Changing a minibinder for a PAS domain protein, side chain by side chain

The starting design is a 63-residue minibinder that rests its first helix and a pair of strands against its target, a PAS domain-containing protein from Rhodospirillales. All structures and binding effects here are computed, not measured.

Target sequence: MTDETLVLRHPKLLSLYAFWLEQCAGAPLPLASALNPAELRPWLGNLLIMDVVRGADFVYSYYGQSFSDSFGEDRVGQSIARLPEGQSDILRAEYDTVRSEIKPVARVYTADFDGVPSTWERLVLPLSEDGATVGKLLVGAYKLDRPHPIGMGTPRPV

Starting binder: MKRPLTLGEQLQDLQDAQHAAELPEARRRYLENRPNRGMPARRVRVTYSSGRVYYYRVYSREY

Computed backbone of the complex, before any changes:
Amino acid sequence: MTDETLVLRHPKLLSLYAFWLEQCAGAPLPLASALNPAELRPWLGNLLIMDVVRGADFVYSYYGQSFSDSFGEDRVGQSIARLPEGQSDILRAEYDTVRSEIKPVARVYTADFDGVPSTWERLVLPLSEDGATVGKLLVGAYKLDRPHPIGMGTPRPV
Amino acid sequence: MKRPLTLGEQLQDLQDAQHAAELPEARRRYLENRPNRGMPARRVRVTYSSGRVYYYRVYSREY
């Protein structure tokens, strides 16, 4: 049995992951309809929801205020295909991994904000509509208060 | 009766309420928008006197 405990740095993401585990209640995948939205208040401005559309596309259905503040736009209703080509491909691969493997993923990445790069941590958590397949992603992301890594590549949006 | 809200719409509702509680000049828009919740919506970008920006859902009226 592999111990697959995620290594998370931001304390808010640690608590979000613990919340998601509680919602699983021993099953691999919690129902989105079973979540009480009010219980997500502690993370509300730093969450986004992706809807899985036609089994292959990801569309923003909620976009927390921290992302609107940082990136200067509201992405609700947009497909990730609308992102710049290099960015959309990387994000799609990450979301597809979460969807097909039914496992959370976390990573640290750089996001550009009006020419000022910043470092973020993102946690991607799968949710089901039908109890068996991933129909939504609950995504949390928080800015890390660490020095910008030297040699950063192209910034990526959330 | 309007259709049930999705998870995304429920979270948007909570974010709007939190915004209205934190910024008094946002409260009027929040109250004006609530009667049509659950209808098809468009987004409206609002800039307050402080410079703060917020994106509201403005729901279609049912008439």
């Amino acid at each position: 049995m592999t111990d697959e405990t995620l290594v998370l740095r931001h304390p808010k993401l640690l608590s979000l992951y613990a919340f998601w585990l509680e919602q699983c209640a021993g099953a691999p995948l919690p129902l989105a309809s079973a979540l009480n939205p009010a219980e997500l208040r502690p993370w509300l401005g730093n969450l986004l929801i992706m809807d899985v559309v036609r089994g292959a596309d990801f569309v923003y259905s909620y976009y927390g205020q921290s992302f609107s503040d940082s990136f200067g736009e509201d992405r609700v209703g947009q497909s990730i295909a609308r992102l710049p080509e290099g960015q959309s491909d990387i994000l799609r691969a990450e979301y597809d991994t979460v969807r097909s493997e039914i496992k959370p993923v976390a990573r640290v990445y750089t996001a550009d904000f009006d020419g000022v790069p910043s470092t973020w941590e993102r946690l991607v958590l799968p949710l089901s509509e039908d109890g068996a397949t991933v129909g939504k992603l609950l995504v949390g992301a928080y800015k890390l208060d660490r020095p910008h890594p030297i040699g950063m590549g192209t910034p990526r949006p959330v | 009766m309007k259709r049930p809200l999705t998870l995304g719409e429920q979270l948007q509702d909570l974010q709007d309420a939190q915004h209205a509680a934190e910024l008094p000049e946002a409260r009027r828009r929040y109250l004006e928008n609530r009667p049509n919740r659950g209808m098809p919506a468009r987004r409206v970008r609002v800039t307050y006197s402080s410079g703060r920006v917020y994106y509201y859902r403005v729901y279609s009226r049912e008439y």

On the binder's helix, L7, L11 and L14 cover a largely hydrophobic target patch around P37, L40, L44, I49 and Y62, while binder Q15 hydrogen-bonds to target Y62 and the backbone of Q65. The strands meet a more polar stretch of the target, from Q65 to V76. Each candidate is built from the best design so far, called the parent, and compared with it.

How does a candidate with Q12Y and R43K stack up against the parent? Its predicted binding is roughly level. Binder Q12 only grazes target Y62, whereas the tyrosine lies against Y62 and V76 and hydrogen-bonds to D74 and the Y63 backbone. On the first strand, lysine keeps arginine's hydrogen bond to the target's D74 backbone. The added contacts bring no clear gain, so the parent stays.

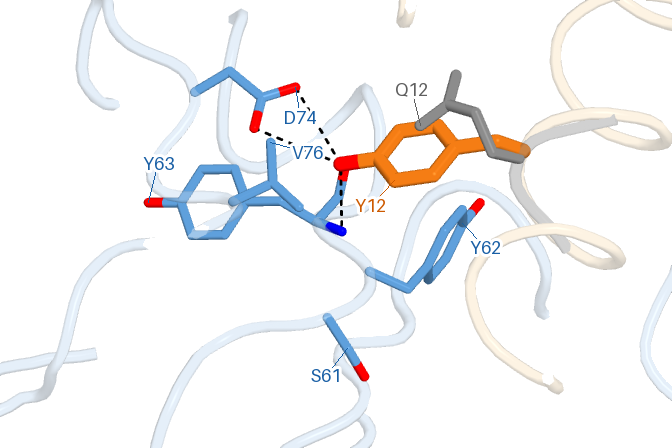
Q12Y beside target Y62, Y63, D74 and V76, with the old side chain gray, the new one orange and target residues blue. Each close-up shows one of several predicted models, with close polar atoms joined by dashes; the text goes by what most predictions agree on, which may be fewer bonds.

If L11I and Y54S were made, would binding suffer? Yes, it is predicted to. Binder L11 sits in the middle of the hydrophobic patch, and isoleucine, which branches nearer the backbone, keeps target L40, I49 and Y62 but loses P37 and L44. On the second strand, serine gives up tyrosine's contact with target Q65. Either loss could be responsible.

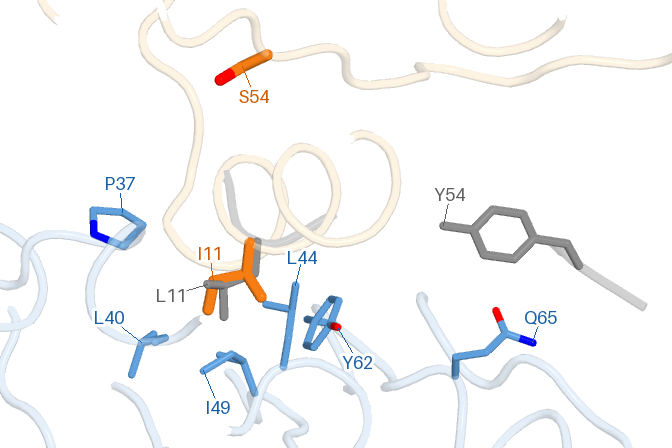
L11I and Y54S with target P37, L40, L44, I49, Y62 and Q65.

What do Q15H and Y55L do to binding? They weaken it in the model. Histidine still touches target L44 and Q65 but makes none of glutamine's hydrogen bonds. Binder Y55 spans target S68, E73 and D74 and hydrogen-bonds to the G72 backbone, while leucine reaches only D74. Helix and strand lose contacts together, so the cost cannot be assigned to just one.

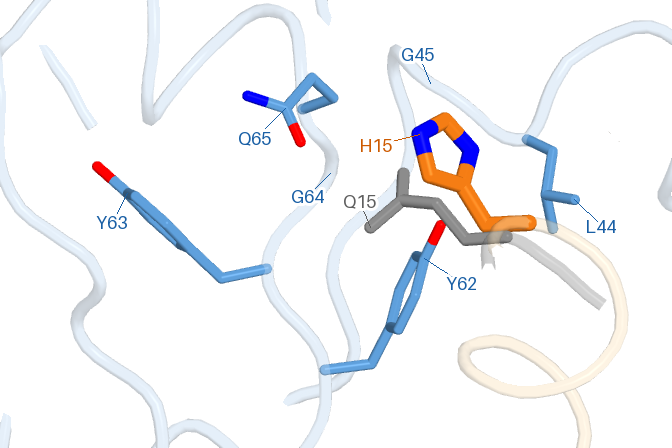
Q15H among target L44, Y62, G64 and Q65.

What are L7D and L11V likely to do to binding? They are expected to diminish it sharply. In the parent, binder L7 lies against target I49 and K136, one helical turn from binder L11. The candidate cannot be placed reliably, so its contacts are unknown. A charge and a shorter side chain are both plausibly poor matches for the hydrophobic patch.

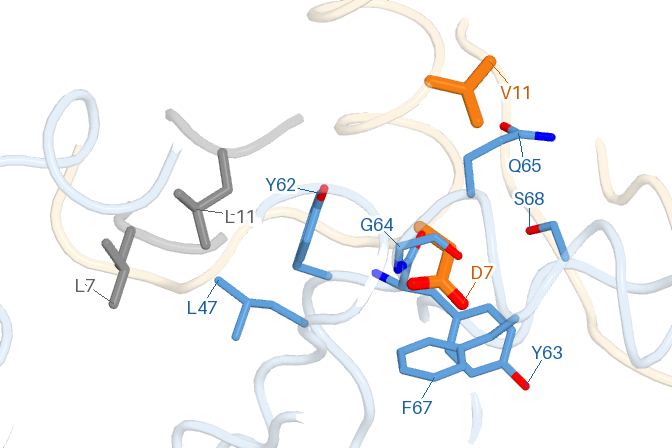
L7D and L11V laid onto the parent's pose, with target L47, Y62, Y63 and F67.

Where do L14E and Y55W leave the design relative to the parent? About even in predicted binding. Glutamate preserves leucine's contacts with target P37 and L44 and adds a salt bridge to R41. Tryptophan stays against target E73 and D74 but loses S68 and the hydrogen bond to G72. Both changes may be tolerated, or their effects may cancel, and neither is kept.

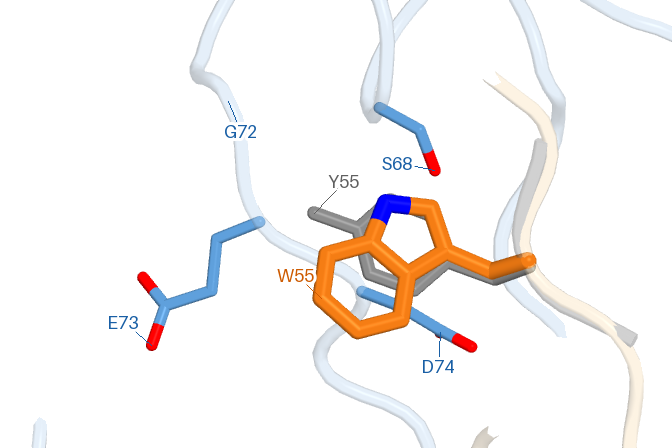
Y55W beside target S68, G72, E73 and D74.

Would binding suffer with Q15F and Y54R? No, it is predicted to hold steady. Phenylalanine gives up glutamine's hydrogen bonds and settles against target L44, G45 and Q65. Arginine maintains tyrosine's contact with target Q65 and adds a hydrogen bond to it. The bonds from binder Q15 therefore seem replaceable, at least in this pairing. The parent is unchanged.

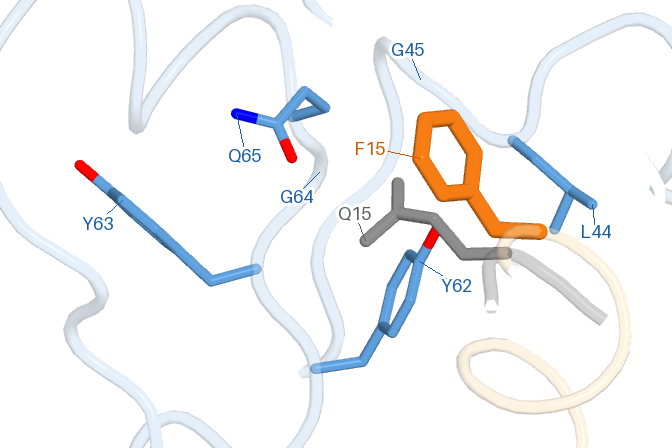
Q15F with target L44, G45, Y62 and Q65.

What effect do L11R and Y55H have on binding? They greatly weaken it, according to the prediction. No dependable bound arrangement emerges, so only the old contacts offer clues. Arginine would bring a charge to where leucine nestles among target L40, L44 and I49, and histidine offers a smaller ring to target S68, E73 and D74.

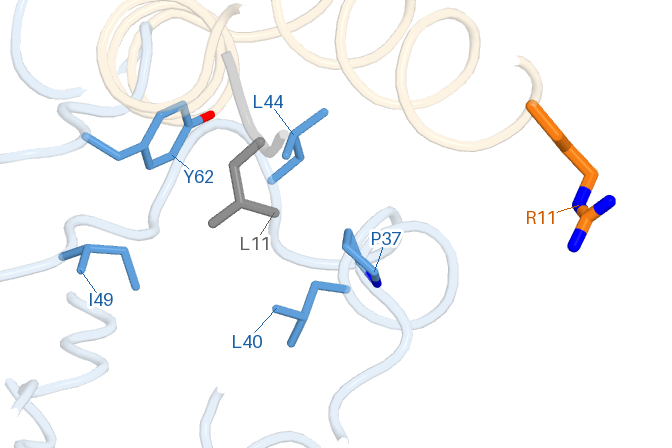
L11R laid onto the parent's pose, among target P37, L40, L44, I49 and Y62.

What is the likely effect of L7F and V53Y? Little or none on computed binding. Phenylalanine retains target I49 and K136 and extends to L35, P37 and L40, although binder L14 and R57 slip off target L44 and V76, respectively. Binder position 53 hydrogen-bonds to target Q65 through its backbone, with either side chain. This candidate is set aside.

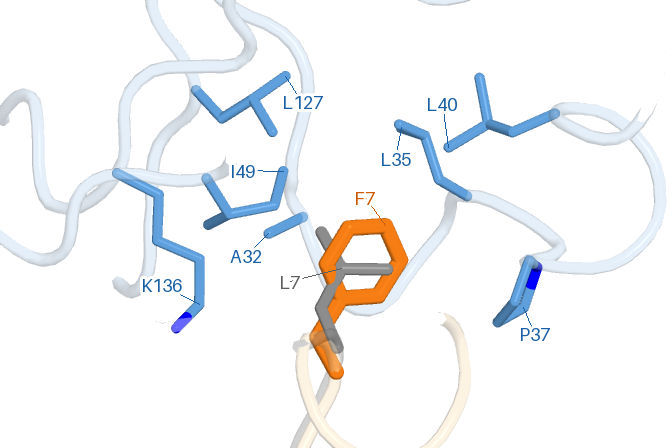
L7F beside target L35, P37, L40, I49 and K136.

How does a candidate with L11P and Q15F compare with the parent? It falls far behind in predicted binding, and its position on the target is too uncertain to read contacts from. Q15F has already appeared in a level candidate, which points suspicion at L11P. Proline lacks both the backbone hydrogen that a helix relies on and leucine's reach into the hydrophobic patch.

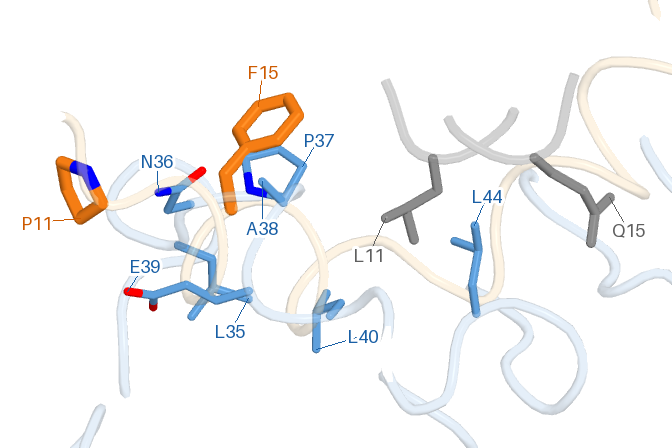
L11P and Q15F laid onto the parent's pose, with target L35, P37, L40 and L44.

If L7F and V58K were made, would binding suffer? No, it is actually predicted to improve. Phenylalanine again adds target L35, P37 and L40 to leucine's contacts, while binder position 58 has no lasting contact before or after. Wider hydrophobic coverage is a tempting explanation, but L7F comes out level when paired with V53Y, so the partner change seems to matter. Both changes enter the new parent.

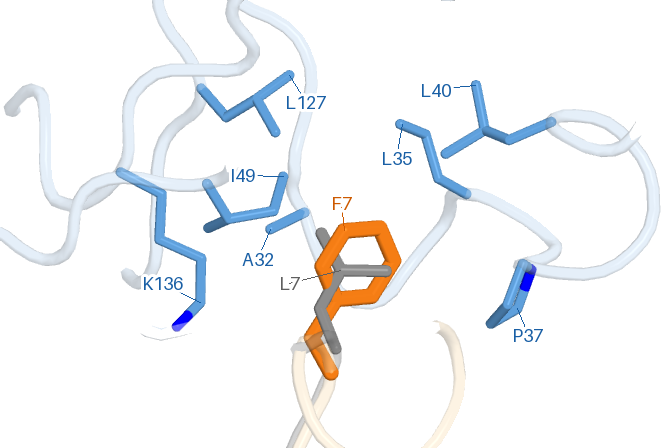
L7F with target A32, L35, P37, L40, I49, L127 and K136.

What do G8H and E9T do to binding? They weaken predicted binding. Binder G8 only brushes target S61 and Y62. Histidine makes firmer contact with target S61, but the neighboring binder F7 loses target K136. Position 9 does not engage the target in either form. The added bulk may nudge the helix, or threonine may suit a helix less well than glutamate.

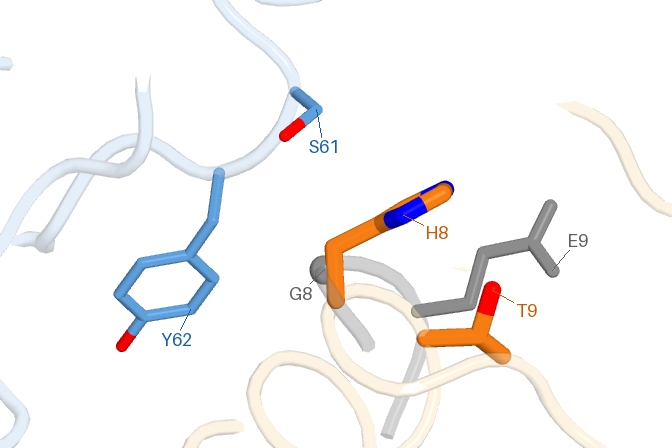
G8H and E9T near target S61 and Y62.

What are R43Y and Y54N likely to do? They are expected to diminish binding severely. In this parent, binder R43 forms a salt bridge with target D74 and touches V76, and binder Y54 rests on target Q65. The candidate has no trustworthy placement. Tyrosine cannot supply the positive charge and asparagine offers less surface than a ring, so both strands may lose their footing.

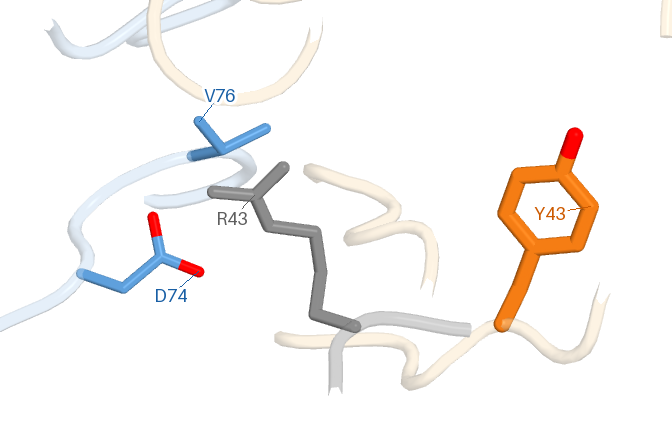
R43Y laid onto the parent's pose, beside target D74 and V76.

How do Q12I and Y55R stack up against the parent? Far behind it in modelled binding. Isoleucine touches target Y62 just as glutamine does, but arginine holds none of tyrosine's contacts with target S68, E73 and D74. The salt bridge from binder R52 to target D69 also disappears. Y55R looks the likelier cause, suggesting that a positive charge cannot replace the ring even beside acidic residues.

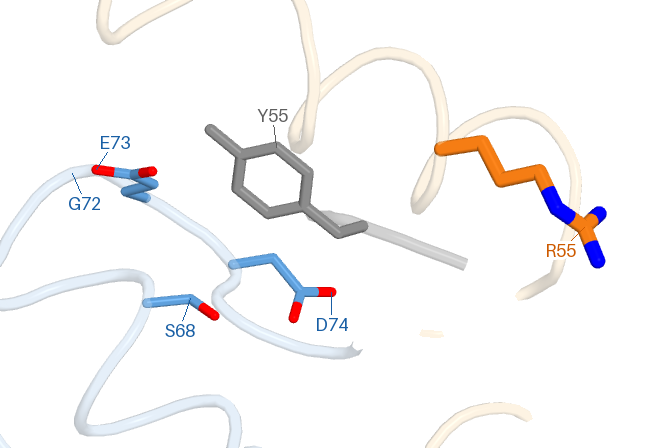
Y55R with target S68, G72, E73 and D74.

Would L14I and Q18E hurt binding? No, the prediction holds steady. Isoleucine adds target A38 and L44 to leucine's contact with P37, and glutamate turns a glancing approach to target R41 into a salt bridge. Meanwhile, binder F7 loses target K136. Once again a bridge to R41 comes without a net gain, and the parent stays.

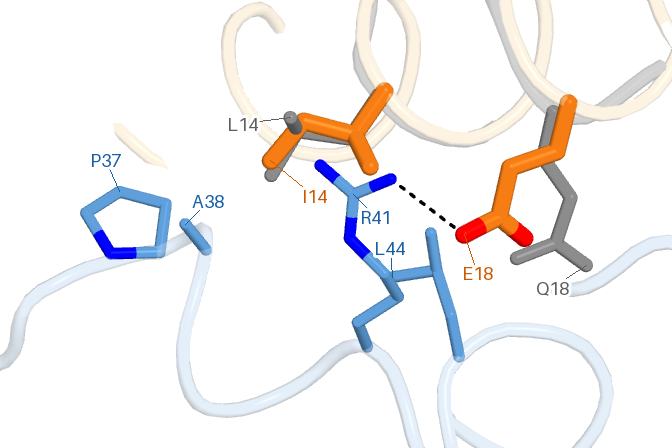
L14I and Q18E beside target P37, A38, R41 and L44.

What do L14A and R29A do to binding? They strengthen it in the model. Binder L14 rests on target P37, whereas alanine only skims P37 and L44. Position 29, on the binder's second helix, makes no consistent contact as either residue. The contacts do not explain this gain. Both alanines are carried into the new parent.

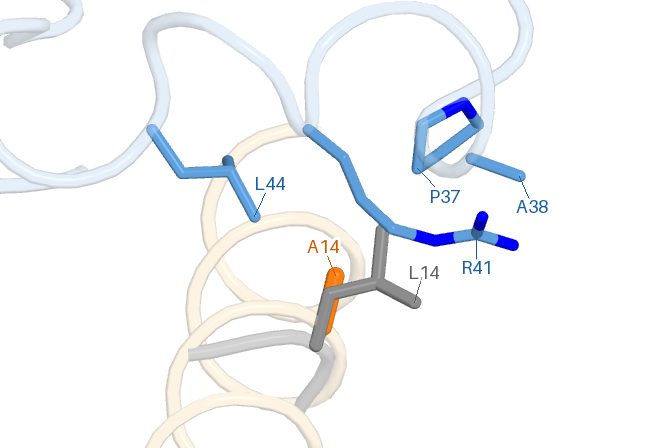
L14A near target P37, A38, R41 and L44.

What is likely to come of V53Y and Y54L? A large drop in predicted binding. Binder position 53 keeps its backbone hydrogen bond to target Q65, and leucine touches Q65 as tyrosine does. The helix even picks up contacts with target R41 and Q65. Nothing in these contacts accounts for the loss, a reminder that touching the same residue does not make two side chains equivalent.

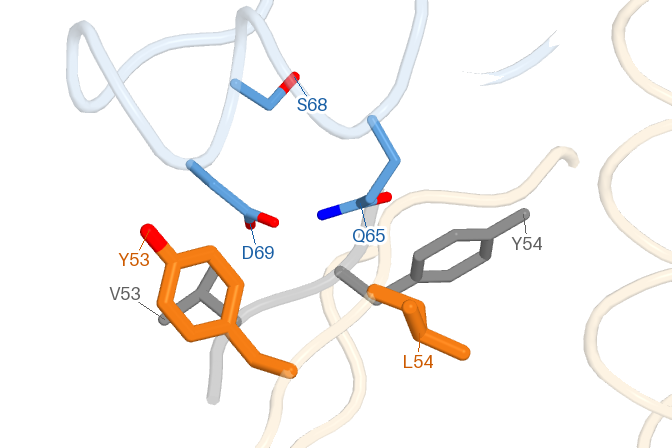
V53Y and Y54L with target Q65, S68 and D69.

How does a candidate with F7W and V53N measure up? It trails the parent in predicted binding. Tryptophan keeps target I49 and K136, adds L40 and L127, and swaps packing against L35 for a hydrogen bond to its backbone. Asparagine preserves the backbone bond to target Q65. The contacts show no obvious cause, though asparagine generally suits a strand less well than valine.

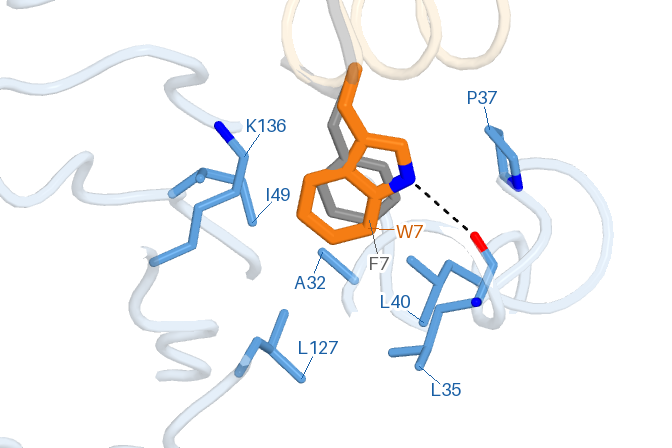
F7W among target L35, L40, I49, L127 and K136.

If P35E and R57W were made, would binding suffer? No, it is predicted to improve. Binder R57 has no stable contact in this parent, whereas tryptophan lies against target V76, and binder R43 now packs against target D74. Binder position 35, on the second helix, stays out of the interface. Covering the hydrophobic valine plausibly helps, though the changes are not tested apart. Both are kept.

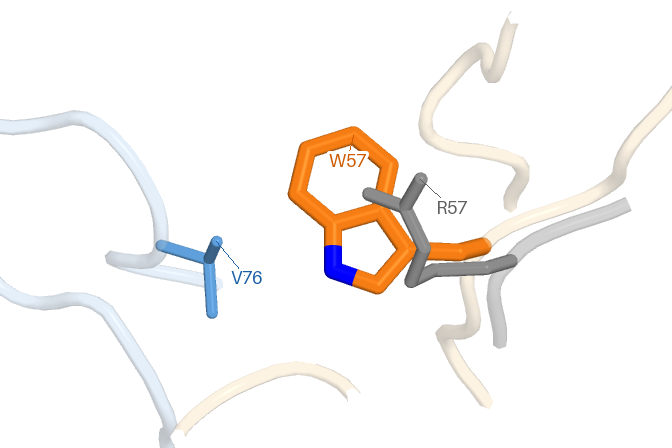
R57W beside target V76.

That candidate is the best overall, carrying L7F, L14A, R29A, P35E, R57W and V58K. It is predicted to bind far better than the starting design, and its interface is modelled with confidence.

Final binder: MKRPLTFGEQLQDAQDAQHAAELPEARRAYLENRENRGMPARRVRVTYSSGRVYYYWKYSREY

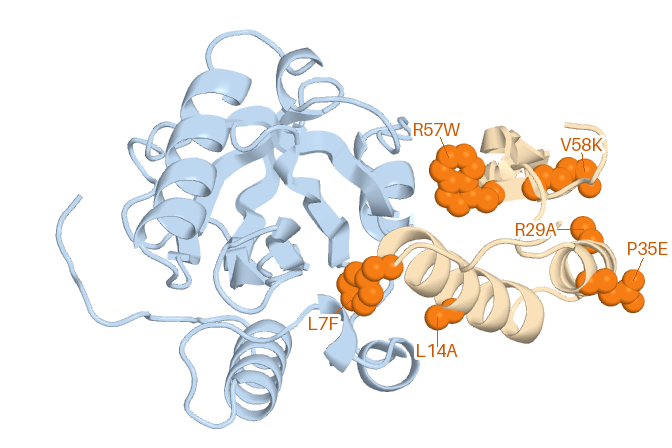
The final complex, with the target pale blue, the binder pale orange and side chains that differ from the start as orange spheres.

On the binder's helix, the predictions favor hydrophobic side chains: phenylalanine at 7 against target L35, I49 and K136, and leucine at 11 in the center of the patch. Every candidate that replaces L11 fares worse, especially with valine, arginine or proline, although each carries a second change. Glutamine at 15 supplies hydrogen bonds to target Y62 and Q65, with phenylalanine tolerated in one pairing, and alanine is enough at 14.

On the binder's strands, the predictions favor a positive residue at 43 near target D74, tyrosine at 54 against target Q65 (or possibly arginine), a large aromatic ring at 55, and tryptophan at 57 over target V76. The best design also has a salt bridge from binder R52 to target D69 and a backbone bond from binder V53 to target Q65. The changes to avoid are those seen in the weaker candidates: charges or proline facing the hydrophobic core of the patch, shorter side chains at 54, and leucine, histidine or arginine at 55.